User: The target is serine/threonine-protein kinase BtrW from Tropicibacter.

Target sequence: MKAEQHGDGSITIRCVLSSTAEDVRAALAGINDLLIKHGRPPGLGDMWELALAEVLNNVVEHAYRDRSDGEIRVDLKFADSCLRARIVDFGAPMPGGVPPCGKMADLDVPTEDLPEGGFGWFLIRSLANRLTYHQCDGANHLTLEIPLQCEDNSA

Starting binder: MSELEKFLKKMEKIREELQEEAKKRMKEKGLGKLTEREEKELKRASRLIDYFLEKYIEEYKEEESQ

Here is the predicted structure of the unmutated complex.
């Protein structure tokens, strides 16, 4: 797991984990530790860890199911007002259909057939400003933006 | 409004929305209950909300005790 602090104050974190609940918990703990180490402890009321926990648990459960050797790549950018996260896996596509890479702009998958069975996805949608999903070259790319509390307190 | 109050209000709203979605699905299914998979997912989401609620309140209390 690697963290890099940039001149604009943003922190980027990159990690790779296996598709187990244990590795998800360890990754989240490590991200928290790196944020604290770089002088950016999580703010009161930040929802990014809840959202990431649910995203990663969904990947473990749906993309990899019973596999514990699946690769999950996590790229995070903690900016002033938001977390931007990219989660990449190589497992099964999201249930209910796969939006084709480069065909998302065409009248593609009907949204009424999106998987609604996941209460985890309901929770993620409640927490994220933006959520996108693409499958490209055998990989599933999930990108989300989660607001950080510091902008609400800037007065 | 304090940071703690903002957090508690946000978490309560999320919990309420999750509960309302569960009730909606039970009502629409014609069976009056969730599937086993849906119950498992709802339970996991609810436990995760509770976990972060407890963690945040403990961290808030520790900072106040300084």
């Amino acid at each position: 797991m690697k963290a890099e602090q940039h001149g604009d104050g943003s922190i980027t974190i990159r990690c790779v984990l296996s598709s187990t609940a244990e590795d998800v918990r360890a990754a989240l703990a490590g991200i928290n530790d790196l944020l604290i180490k770089h002088g950016r402890p999580p703010g009161l009321g930040d929802m990014w860890e809840l959202a990431l926990a649910e995203v990663l648990n969904n990947v473990v459960e749906h993309a990899y199911r019973d596999r514990s050797d699946g690769e999950i790549r996590v790229d995070l950018k903690f900016a002033d007002s938001c977390l931007r996260a990219r989660i990449v896996d190589f497992g099964a596509p999201m249930p209910g259909g796969v939006p084709p890479c480069g065909k998302m702009a065409d009248l593609d998958v009907p949204t009424e057939d999106l998987p609604e069975g996941g209460f985890g996805w309901f929770l993620i949608r409640s927490l994220a400003n933006r959520l996108t999903y693409h499958q490209c070259d055998g990989a599933n790319h999930l990108t989300l933006e989660i607001p950080l509390q510091c902008e609400d307190n800037s007065a | 409004m304090s940071e703690l109050e903002k957090f508690l209000k946000k978490m309560e709203k999320i919990r309420e929305e999750l509960q309302e979605e569960a009730k909606k699905r039970m009502k629409e299914k014609g069976l009056g209950k969730l599937t086993e998979r849906e119950e498992k997912e709802l339970k996991r989401a609810s436990r995760l909300i509770d976990y972060f609620l407890e963690k945040y309140i403990e961290e808030y209390k520790e900072e106040e005790s300084q």

Model: All structures here are computed, and all binding effects are predicted from those models rather than measured.

User: The first step changes the binder's Leu18 to Met and Lys55 to His. Is my colleague right to expect poorer binding?

Model: Yes, predicted binding is weaker, so the starting design remains the template. Leu18 rests against target Phe119, and Lys55 forms a salt bridge with target Glu49, which a mostly neutral histidine would struggle to keep. The variant has no reliable pose, so the cause is uncertain.

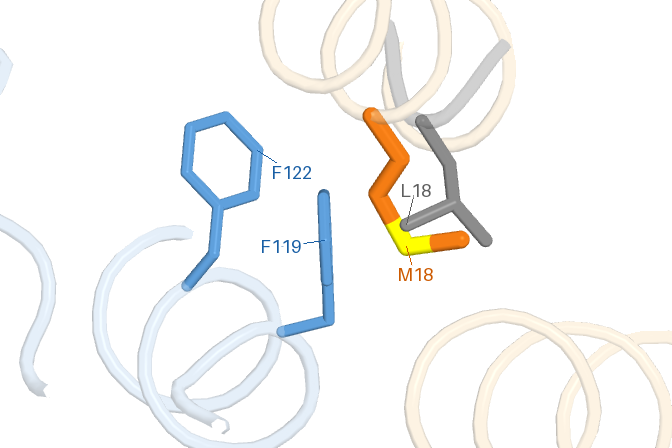
Leu18 to Met near target Phe119 and Phe122, with the old side chain gray, the new one orange and target residues blue. Throughout, dashed lines are the polar contacts of just the one model drawn; the description keeps to bonds found in a majority of the models.

User: Weaker or stronger: Met11 to Trp with Leu42 to Phe?

Model: Stronger, as predicted, and this becomes the template. In the first helix, Trp11 keeps methionine's contacts with target Met47 and Leu50. In the second, Phe42 still meets target Phe119. Larger aromatic side chains may cover these hydrophobic patches better, though neither replacement is tested alone.

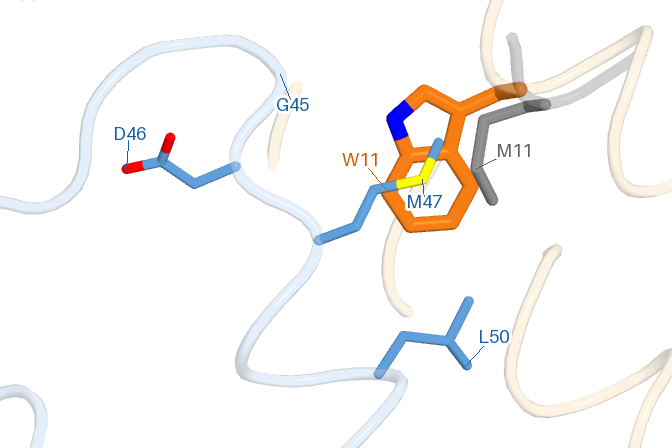
Met11 to Trp beside target Met47 and Leu50.

User: Does affinity rise or fall with Phe7 to Ile, Lys10 to Arg, Glu38 to Gln and Leu48 to Asn?

Model: Predicted affinity rises, and all four carry forward. Asn48 hydrogen-bonds to target Glu54, plausibly a better partner for that carboxylate than leucine. Ile7 keeps target Leu44 and Gly45, Arg10 loses a hydrogen bond to the target's Gly45 backbone, and Gln38 only grazes target Phe119.

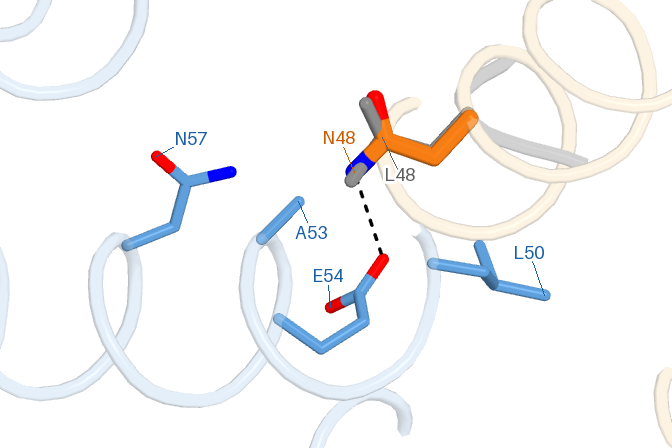
Leu48 to Asn among target Leu50, Ala53, Glu54 and Asn57.

User: Is Lys6 to Asp, Ile14 to Tyr, Ala22 to Met and Glu59 to Trp an upgrade?

Model: No, a predicted downgrade, so the template stays. Tyr14 adds target Leu123 and Ser126 to its neighbors, and Trp59 reaches target Pro42 and Leu44. But binder Leu18 loses target Phe122, and binder Glu41 loses Phe119. The added bulk may disturb the existing fit.

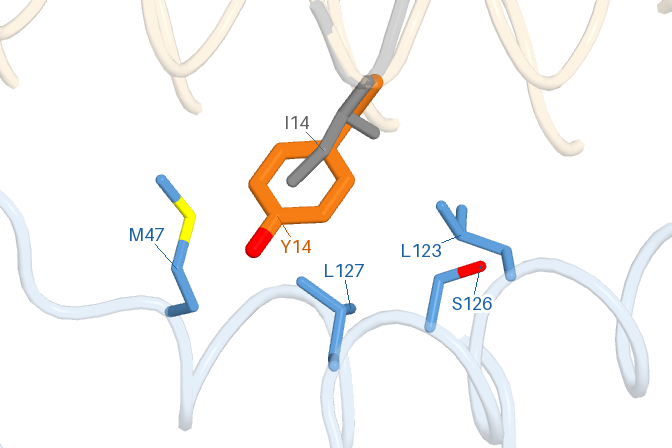
Ile14 to Tyr with target Met47, Leu123, Ser126 and Leu127.

User: Do Lys6 to Gln, Arg37 to Trp, Glu41 to Gln and Tyr60 to Arg reduce affinity?

Model: Yes, predicted affinity drops sharply, and they are discarded. In the template, Glu41 lies against target Phe119 and Tyr60 against target Leu44. Arginine may suit that leucine poorly, but no dependable pose emerges to check this.

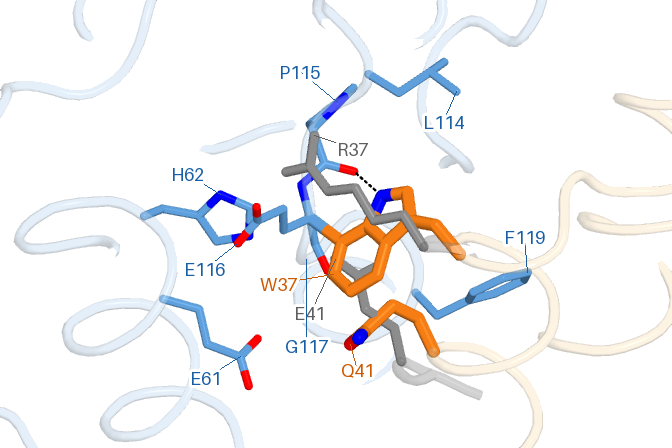
Arg37 to Trp and Glu41 to Gln near target His62, Glu116 and Phe119.

User: My colleague expects poorer binding from Glu3 to Gln, Ile14 to Leu, Glu17 to Asp and Ile49 to Val. Do you agree?

Model: No, modelled binding is stronger, making this the template. Leu14 trades target Met47 for Leu123 while keeping Leu127. Val49 gives up target Leu50 but keeps Leu123, which binder Leu18 now also reaches. Asp17 stays on target Phe122. Hydrophobic side chains gathering around Leu123 may explain the gain.

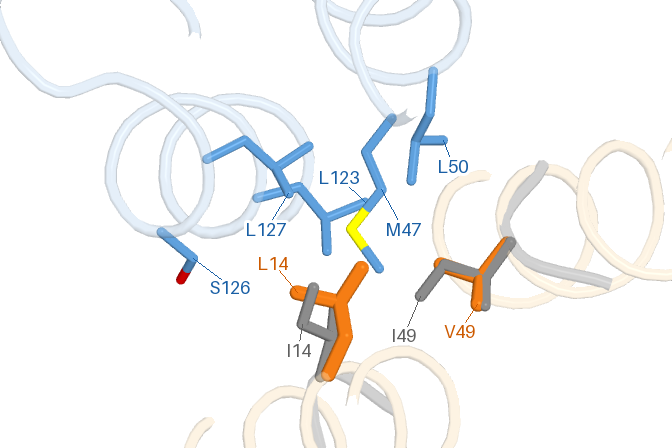
Ile14 to Leu and Ile49 to Val near target Leu50, Leu123 and Leu127.

User: Arg10 to Gln with Val49 to Ile: weaker or stronger?

Model: Neither, by prediction, so the template stands. Gln10 swaps faint contacts with target Gly45 and Met47 for a hydrogen bond to target Gln149. Ile49 meets target Leu123 as valine does, suggesting that either branched side chain fits.

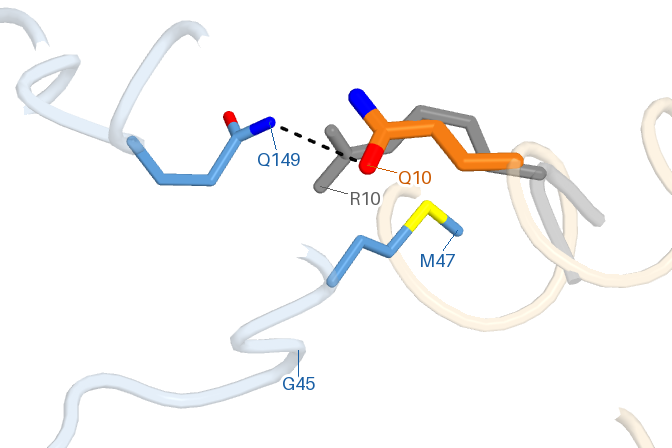
Arg10 to Gln with target Gly45, Met47 and Gln149.

User: Is affinity lost or gained with Leu8 to Ile, Ser46 to Leu, Tyr56 to Ser and Glu63 to Ala?

Model: A gain is predicted, and this becomes the template. The contacts do not explain it. None of the new side chains steadily touches the target, and removing Tyr56 gives up packing with target Leu44 and a hydrogen bond to target Glu49.

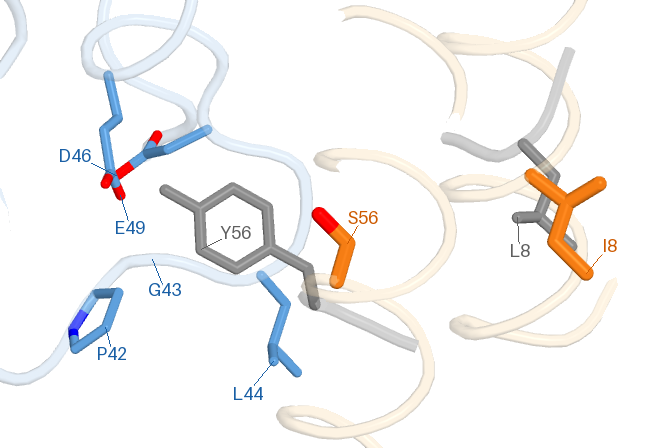
Tyr56 to Ser and Leu8 to Ile near target Leu44 and Glu49.

User: Would Asp17 to Pro, Glu21 to Thr, Arg25 to Ile and Phe42 to Tyr be an upgrade?

Model: No, a large predicted downgrade, and none is kept. Ile25 loses arginine's hydrogen bond to the target's Gly117 backbone, Thr21 loses target Phe122, and proline may distort the first helix. New contacts with target Met104, Leu107 and Leu114 apparently do not compensate.

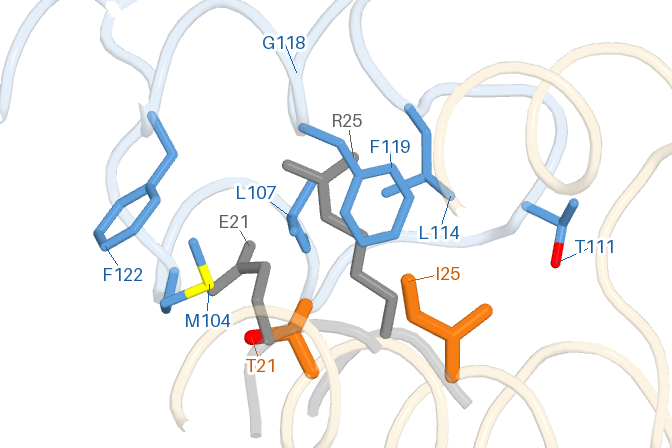
Arg25 to Ile and Glu21 to Thr near target Leu107, Leu114, Phe119 and Phe122.

User: Does combining Ile7 to Ala, Trp11 to Met, Leu14 to Ser and Val49 to Ile lower affinity?

Model: Yes, computed affinity decreases, so the template holds. Ser14 hydrogen-bonds to target Ser126 but abandons Leu123 and Leu127. The pose shifts, with binder Leu18 leaving target Leu123 and binder Tyr60 leaving target Leu44. Smaller side chains along the first helix probably cover too little hydrophobic surface.

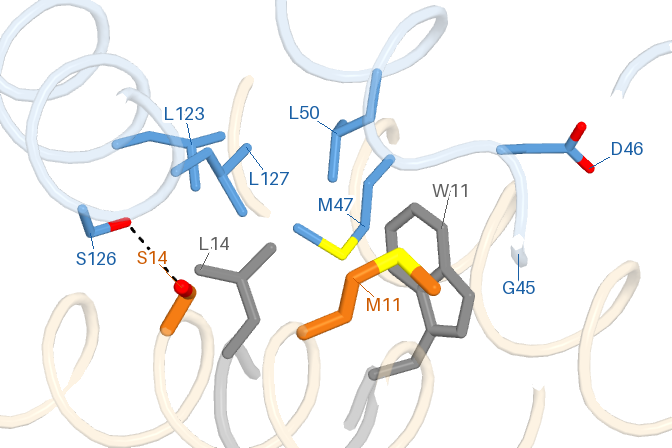
Trp11 to Met and Leu14 to Ser with target Met47, Leu50, Leu123, Ser126 and Leu127.

User: My colleague thinks Trp11 to Tyr, Asp17 to Ile, Gln38 to Tyr and Arg44 to Tyr bind more poorly than the template. Is that so?

Model: Yes, much more poorly in the prediction, so they are dropped. Tyr11 keeps target Met47 but misses Leu50. Tyr44 exchanges a salt bridge with target Glu61 for a hydrogen bond to target Asn57. Either loss could matter, while positions 17 and 38 keep their partners.

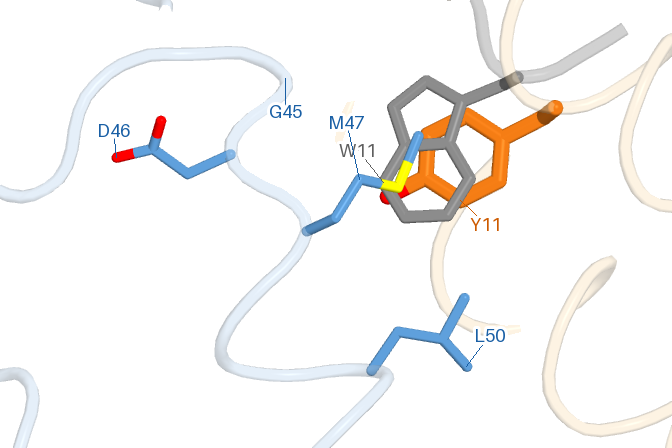
Trp11 to Tyr beside target Met47 and Leu50.

User: Weaker or stronger with Leu14 to Glu and Glu28 to Leu?

Model: Far weaker, the prediction says, and the template is unchanged. Leu28, in the binder's loop, removes a like-charge pairing with target Glu116 and touches target Met104. Glu14 hydrogen-bonds to target Ser126 but loses Leu123 and puts a charge beside Met47 and Leu127, the likelier cost.

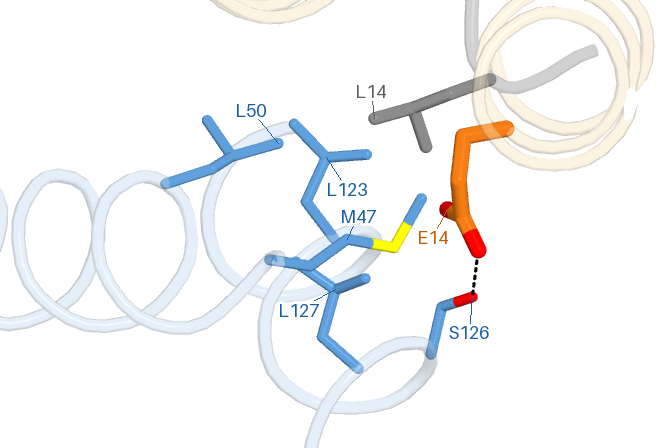
Leu14 to Glu among target Met47, Leu123, Ser126 and Leu127.

User: Do Phe42 to Tyr, Asn48 to Ser, Phe52 to His and Glu59 to Leu lose or gain affinity?

Model: Neither is predicted, so the template is retained. Tyr42 still meets target Phe119, Ser48 preserves the hydrogen bond to target Glu54, and His52 keeps target Glu49 and Leu50, though not Ala53. Binder Arg44 switches its salt bridge from target Glu61 to Glu54. Similar chemistry seems to be tolerated here.

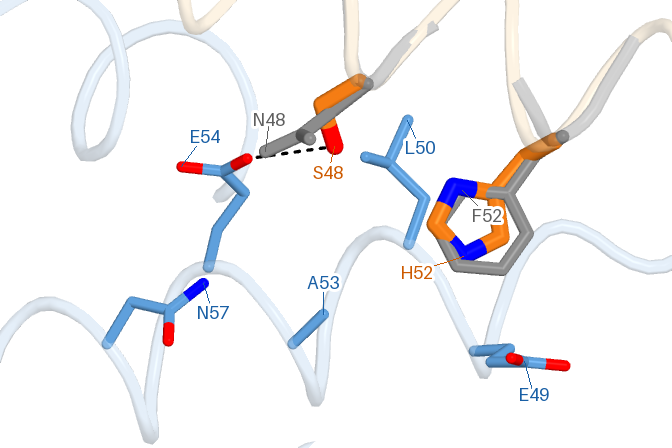
Phe52 to His and Asn48 to Ser near target Glu49, Leu50, Ala53 and Glu54.

User: Is Leu18 to Met, Arg25 to Tyr, Phe52 to Leu and Glu59 to Lys an upgrade?

Model: No, a steep predicted downgrade, which is set aside. The pose moves, Met18 loses target Phe119 and Phe122, and Tyr25 loses both Phe119 and the Gly117 backbone. Leu52 also leaves target Ala53. A looser hold around Phe119 is a plausible cause.

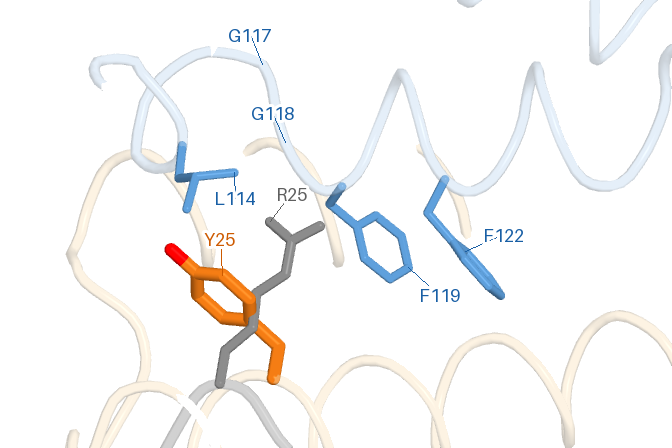
Arg25 to Tyr near target Gly117, Phe119 and Phe122.

User: Do Trp11 to Leu, Leu34 to Phe, Ala45 to Trp and Asn48 to Glu reduce affinity?

Model: Yes, predicted affinity falls greatly, and the template stays. With no trustworthy pose, I can only reason from the old contacts. Leu34 and Ala45 both adjoin target Phe119, where larger rings may not fit, and Glu48 would face the like charge of target Glu54.

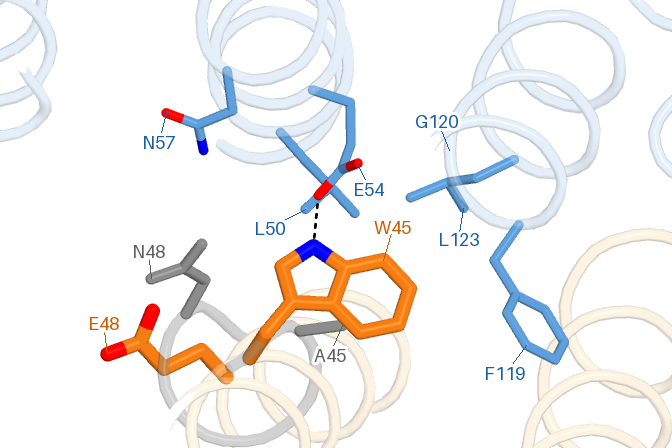
Ala45 to Trp and Asn48 to Glu near target Glu54, Phe119 and Leu123.

User: My colleague expects weaker binding from Leu18 to Met, Phe42 to Leu, Ala45 to Gly and Phe52 to Val. Is that right?

Model: Yes, modelled binding is far weaker, and these are not kept. The original residues at 18, 42 and 45 all touch target Phe119, while Phe52 covers target Glu49, Leu50 and Ala53. Thinner packing and a helix-loosening glycine could both hurt, but the model finds no convincing pose.

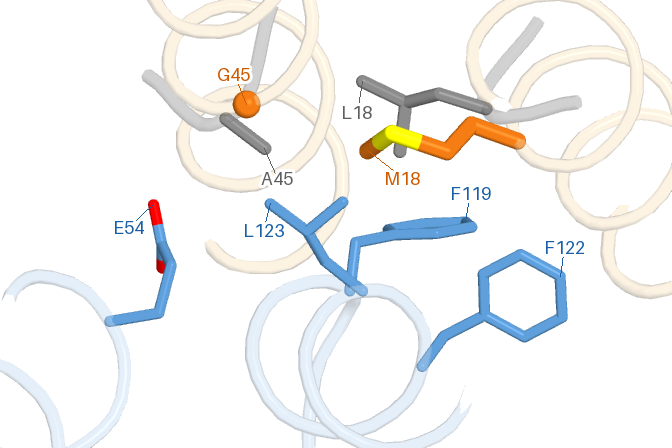
Leu18 to Met and Ala45 to Gly near target Phe119, Phe122 and Leu123.

User: Which design is best overall, and what does this target want?

Model: The template from step eight, which also carries the replacements from steps two, three and six. It has a confidently modelled interface and is predicted to bind far better than the start.

Final binder: MSQLEKIIKRWEKLREDLQEEAKKRMKEKGLGKLTERQEKEFKRALRNVDYFLEKSIEEYKEAESQ

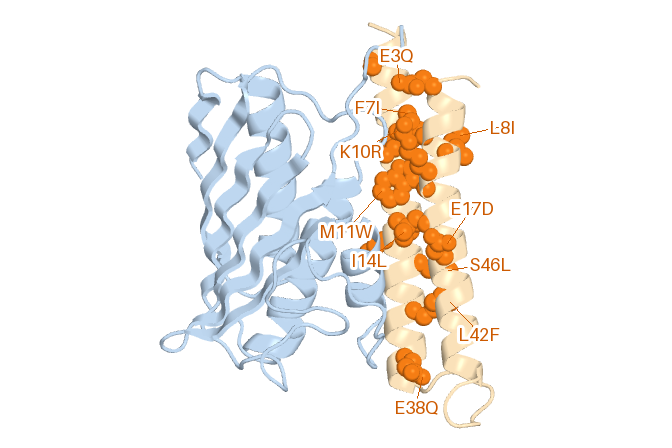
The final complex, with the target pale blue, the binder pale orange and side chains that differ from the start as orange spheres.

The predictions favor close hydrophobic packing around target Phe119, Phe122 and Leu123, using binder Leu18, Leu34, small alanines at 22 and 45, an aromatic at 42, and valine or isoleucine at 49. Binder Leu14 covers target Leu123 and Leu127, Trp11 covers Met47 and Leu50, and Ile7 and Tyr60 meet Leu44. A ring at binder position 52 suits target Glu49 and Leu50.

Among polar contacts, they favor binder Arg25 at the target's Gly117 backbone, Arg44 and Lys55 opposite target Glu61 and Glu49, and a small neutral hydrogen-bond donor at 48 for target Glu54.

Replacements are only ever tested in groups, so individual blame is tentative. Still, the predictions disfavor polar or bulky residues at binder position 14, methionine at 18, proline or glycine within the helices, a negative charge at 48, and giving up Trp11, Arg25 or Ala45.